Researcher: How does a helical binder grip a site made mostly of strands, where acidic side chains lie among hydrophobic ones and cysteines? The target is a CPXCG motif-containing cysteine-rich protein from Gammaproteobacteria, possibly just one domain of it.

The target sequence: MNTWEEYATACPYCNAPITLLLDCSEAYQEYIEDCEVCCQPITVHLRISGDLENDVIQVELSQDHYSE

The starting design, a 93-residue minibinder: GPSVAEVVPIAVREVRRALQRLPRSQRQRYASRARRFYVRAFERDSLPELLAEGLSPEAAAAEADSRRKELNPQLHEEFKDILLELGRQDRNQ

Predicted structure:
Amino acid sequence: MNTWEEYATACPYCNAPITLLLDCSEAYQEYIEDCEVCCQPITVHLRISGDLENDVIQVELSQDHYSE
Amino acid sequence: GPSVAEVVPIAVREVRRALQRLPRSQRQRYASRARRFYVRAFERDSLPELLAEGLSPEAAAAEADSRRKELNPQLHEEFKDILLELGRQDRNQ
Repeated sequence: MNTWEEYATACPYCNAPITLLLDCSEAYQEYIEDCEVCCQPITVHLRISGDLENDVIQVELSQDHYSE
Repeated sequence: GPSVAEVVPIAVREVRRALQRLPRSQRQRYASRARRFYVRAFERDSLPELLAEGLSPEAAAAEADSRRKELNPQLHEEFKDILLELGRQDRNQ
């Protein structure tokens, strides 16, 4: 079973279509991913919920981030 | 200084080696940080070379930015492929 999922979305800075690679083995993750098009830092909020037969993947993108 | 074609295989080799030693839960963050590191270093190192070639500061910054935007998606795809490969290997254990 592959728990990595490709997720199509749009960059909150440049609105370009982008693909995120999500680790769906954890119910909650938060990390910074630079946009593949404009290089701006996107904070990714991942939540996975659902019942026994239906997983719901919730992805929120924000411009809030910390310098590393 | 190195070109995009020279940076990509170096970054891939180093990142693959590091990711293989990391717990799965840390791999995504490492890959994202590593890509930022290589992309920013490449842009930083390009700028003085472009200025030395005679470009104005504005033209040099634009060209360095263009080179950064060329490298960034290539590393994104390469590091994504590594993460997927390692995920398959984890399932086989």

Modeller: Its second and third helices face that site. Every structure and outcome here is computed, and no affinity is measured.

Researcher: The first trial is S25H, in helix 2, where the serine only grazes target E26. Does it damage the interface?

Modeller: Yes, predicted binding suffers. Histidine brushes target D23 and E26, perhaps adding bulk without a useful partner.

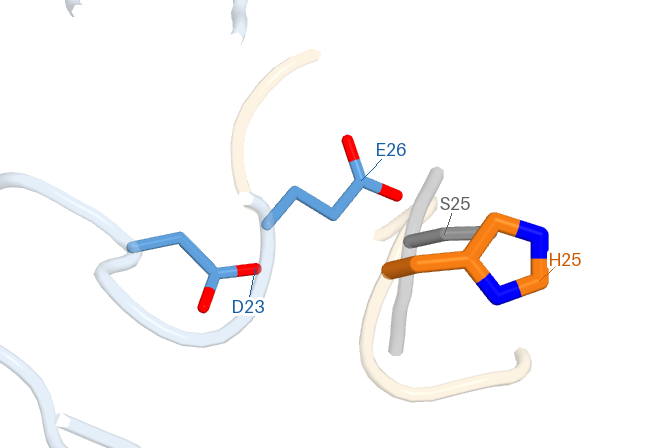
S25H near target D23 and E26, with the old side chain gray, the new one orange and target residues blue. Here and below, any dashes link polar atoms that lie close in one sampled model; some don't hold up in repeat predictions, and the text doesn't count them.

Researcher: Binder R29 hydrogen-bonds to the backbone of target E30. Is R29L stronger, weaker or unchanged?

Modeller: Much weaker in the prediction, with no reliable docking. Leucine's side chain cannot donate that bond, which may be why.

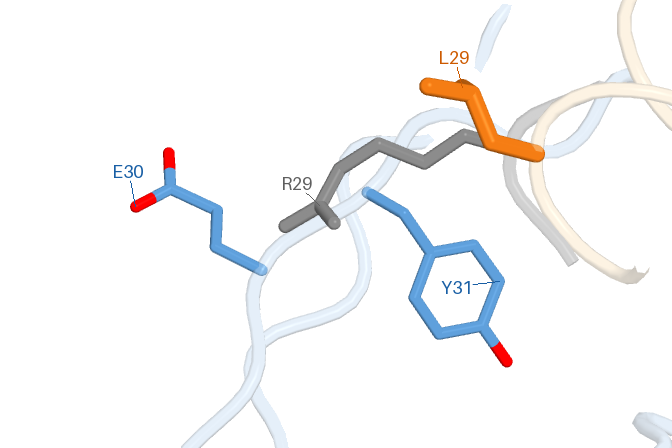
R29L beside target E30 and Y31.

Researcher: In helix 3, K80 lies against target L21 and E6, forming a salt bridge with the latter. What does K80R do to affinity?

Modeller: It lowers predicted affinity sharply, leaving the pose uncertain. The charge is retained, so arginine's broader tip may fit poorly.

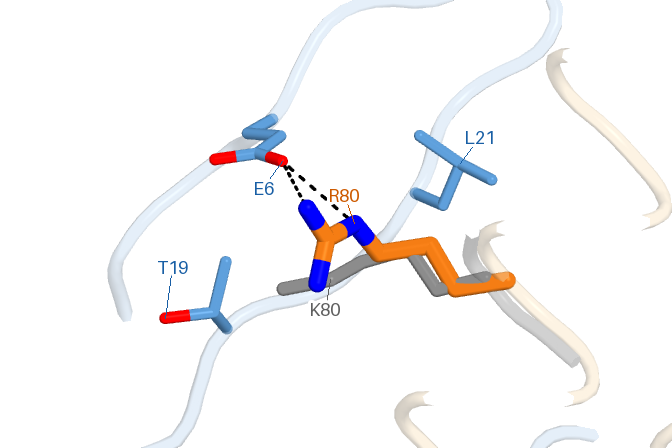
K80R with target E6, T19 and L21.

Researcher: Helix 2's R24 hydrogen-bonds to target T3, rests on W4 and pairs with D23. Is R24V a downgrade from the running best?

Modeller: Yes, a large predicted downgrade, without a dependable pose. Valine presumably lacks the reach and polarity for those partners.

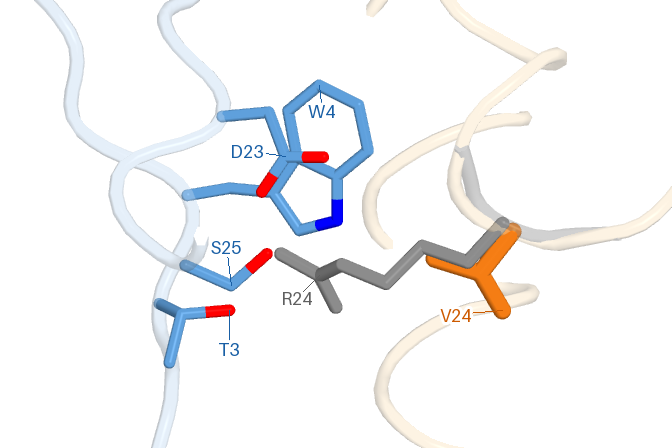
R24V, laid onto the earlier design's pose, with target T3, W4, D23 and S25.

Researcher: R33, on the same helix, packs against target E68 and forms a salt bridge with it. Does R33K hurt?

Modeller: Yes, binding likely suffers. Lysine keeps no stable contact with the target, suggesting that this pairing needs arginine's longer reach.

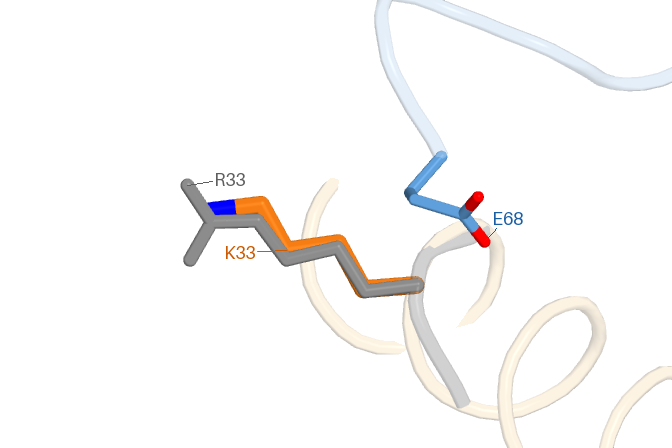
R33K and target E68.

Researcher: Binder R36 leans on target D34 and pairs with its charge. Sort R36Y as stronger, weaker or no change.

Modeller: A far weaker binder, as modelled, with no trustworthy placement. A neutral ring probably cannot replace the salt bridge.

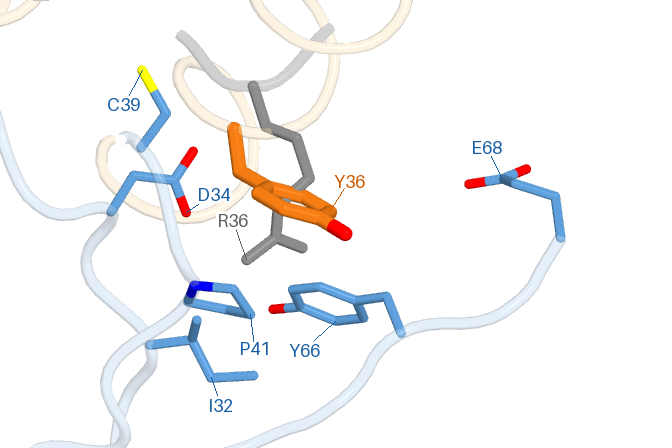
R36Y among target I32, D34, C39, P41, Y66 and E68.

Researcher: R68, in helix 3, rests against target C39. Tell me what R68M does to affinity.

Modeller: It leaves predicted affinity about unchanged. Methionine also rests on C39, and binder K69 gains contact with target C38. Charge appears dispensable for this packing.

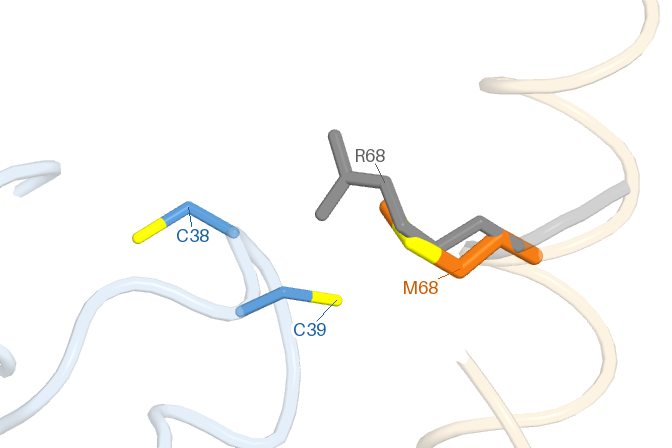
R68M next to target C38 and C39.

Researcher: Further along, binder L84 sits on target W4 and L21. Should L84D count as a downgrade?

Modeller: Yes, a severe one in the prediction, and the docking becomes unreliable. Pressing a carboxylate onto a hydrophobic patch of an acidic protein is probably costly.

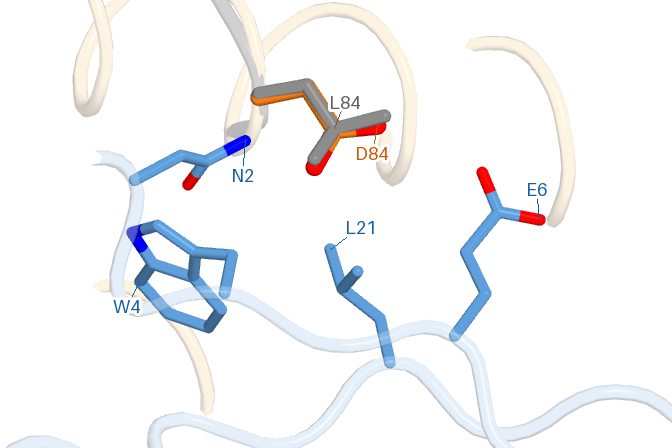
L84D, superimposed on the earlier design's pose, with target N2, W4, E6 and L21.

Researcher: Back to binder R24 and its contacts with target T3, W4 and D23. Does R24L damage the interface?

Modeller: Yes, predicted binding suffers badly, with no convincing pose. Leucine and valine both fall short, which suggests that hydrophobic packing cannot substitute for a long, charged side chain here.

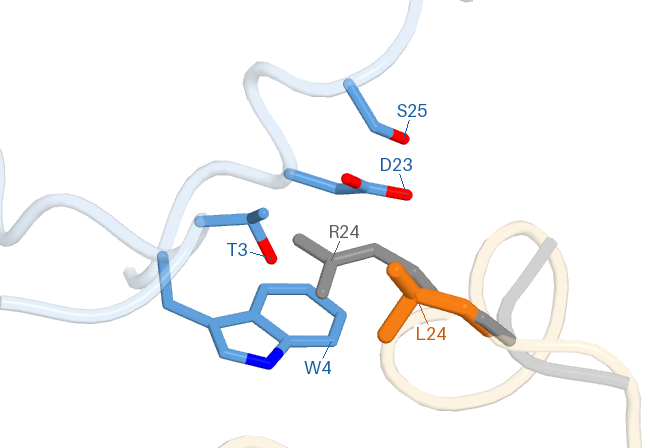
R24L with target T3, W4, D23 and S25.

Researcher: Helix 2's R35 forms a salt bridge with target E33 and a hydrogen bond to the D34 backbone. Which bin does R35I fall into?

Modeller: Weaker, by prediction, and its placement is doubtful. Isoleucine can make neither polar interaction, the likely cause.

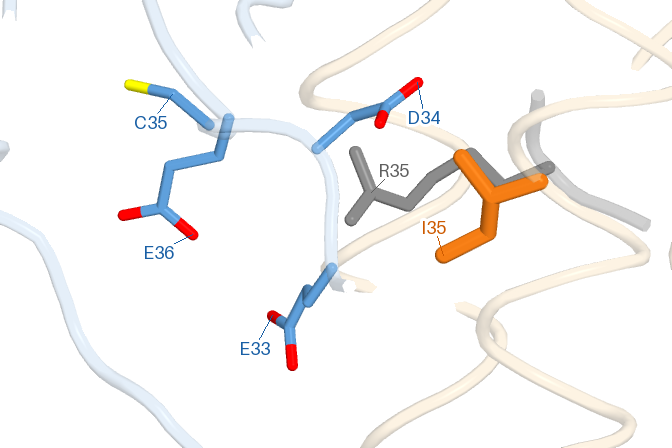
R35I alongside target E33, D34, C35 and E36.

Researcher: Binder R68 still lies against target C39. What does R68K do to affinity?

Modeller: It raises predicted affinity, so R68K enters the running best. Lysine packs on C39 just as arginine and methionine do, so the contacts do not explain its advantage.

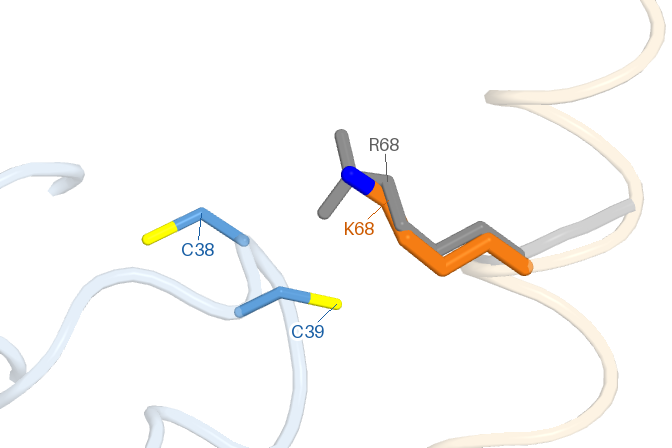
R68K next to target C38 and C39.

Researcher: S32, in helix 2, hydrogen-bonds to target E33. Is S32I a downgrade from that new running best?

Modeller: No, a predicted upgrade, and it is carried forward. Isoleucine packs against target Y31 and E33, and covering that surface plausibly outweighs one hydrogen bond. Elsewhere, binder R35 and L83 stop packing on target D34 and W4 respectively, and binder E77 is no longer close to the like charge of target E36.

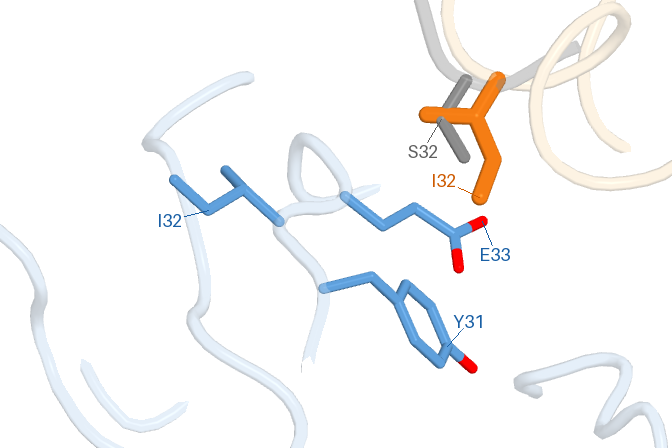
S32I against target Y31, I32 and E33.

Researcher: P73, in helix 3, makes only glancing contact with target E36. Does P73A harm the interface?

Modeller: Yes, binding likely suffers greatly, and no firm pose emerges. So faint a contact does not explain this. Proline may shape the backbone that presents binder N72 and H76 to the target.

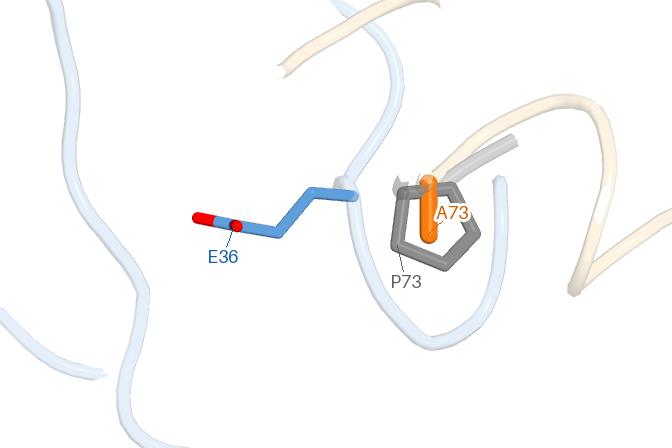
P73A, overlaid on the earlier design's pose, with target E36.

Researcher: Near the binder's end, R91 touches and hydrogen-bonds to target N2. Is R91Q stronger, weaker or the same?

Modeller: No real change is predicted, so the running best keeps arginine. Glutamine only skims target N2 and T3, while binder L83 regains W4. This peripheral bond seems to add little.

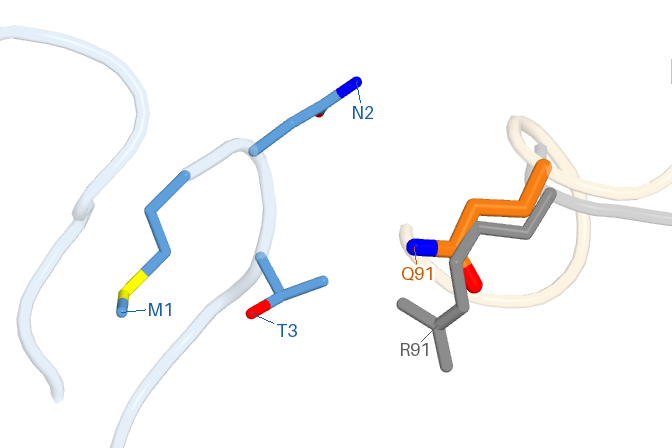
R91Q near target M1, N2 and T3.

Researcher: Helix 2's Q28 packs against target W4 and Y31, and hydrogen-bonds to Y31 and the L21 backbone. What does Q28I do to affinity?

Modeller: It raises predicted affinity greatly and joins the running best. Isoleucine nestles against target W4, L21 and D23. Binder I32 now reaches L21 too, and R29 gains a salt bridge to target D23 and a hydrogen bond to target Q29. Binder R24 gives up W4 and D23, and K80 leaves L21. The likely gain is a hydrophobic cluster around L21, with R29 taking over the pairing with D23.

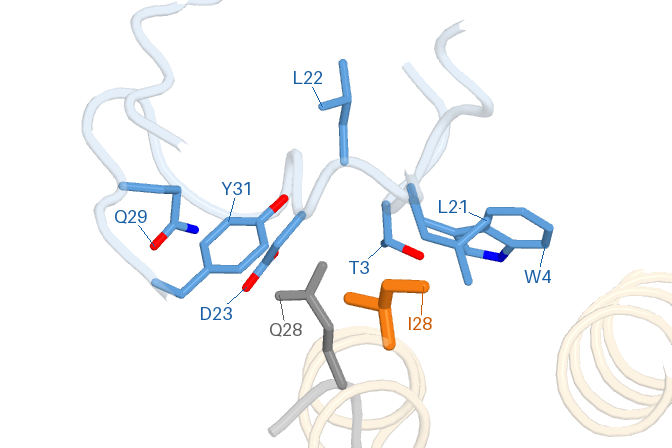
Q28I amid target T3, W4, L21, L22, D23, Q29 and Y31.

Researcher: In this running best, helix 3's E77 sits near the like charge of target E36. Would E77H be a downgrade?

Modeller: No, essentially a lateral move in the prediction, and it is not kept. Histidine makes no lasting target contact, and removing the repulsion apparently buys little.

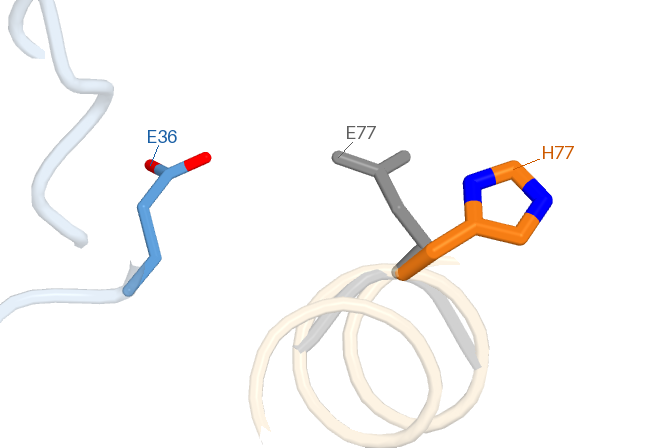
E77H and target E36.

Researcher: Which design is best overall?

Modeller: The one carrying Q28I/S32I/R68K. Its predicted binding is far better than the start's, and its interface is modelled with confidence.

Its sequence: GPSVAEVVPIAVREVRRALQRLPRSQRIRYAIRARRFYVRAFERDSLPELLAEGLSPEAAAAEADSRKKELNPQLHEEFKDILLELGRQDRNQ

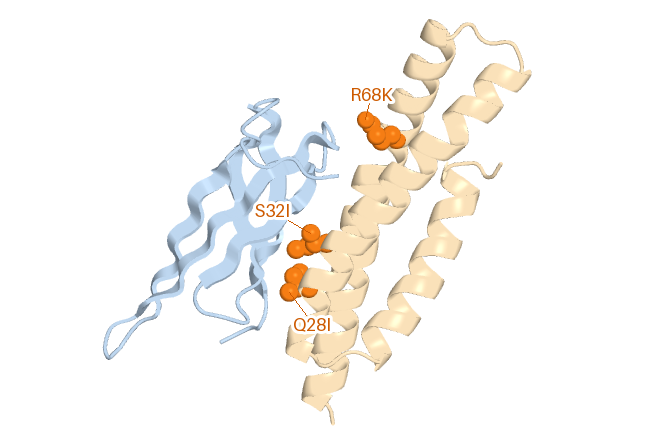
The whole final complex, with the target pale blue, the binder pale orange and side chains that differ from the start as orange spheres.

Researcher: What does this target want from a binder?

Modeller: The predictions favor a hydrophobic center ringed by positive charges. Binder I28 and I32 cover target W4, L21 and Y31 between them, with L83 and L84 also on W4. Around them, binder R29 pairs with target D23, R35 with E33, R36 and R40 with D34, and K80 with E6. At the cysteine-rich end, lysine is the preferred residue tried at binder position 68, against target C39, while binder N72 and H76 hydrogen-bond to the target's backbone.

The predictions also favor keeping binder R24, R33, S25 and P73, although the arginine swaps precede the shift in contacts that comes with Q28I. They argue against an acid at 84, arginine at 80, and hydrophobic replacements for the arginines at 24, 29, 35 and 36. Trading hydrogen bonds for packing pays in these models at 28 and 32, where the target offers nonpolar surface in return.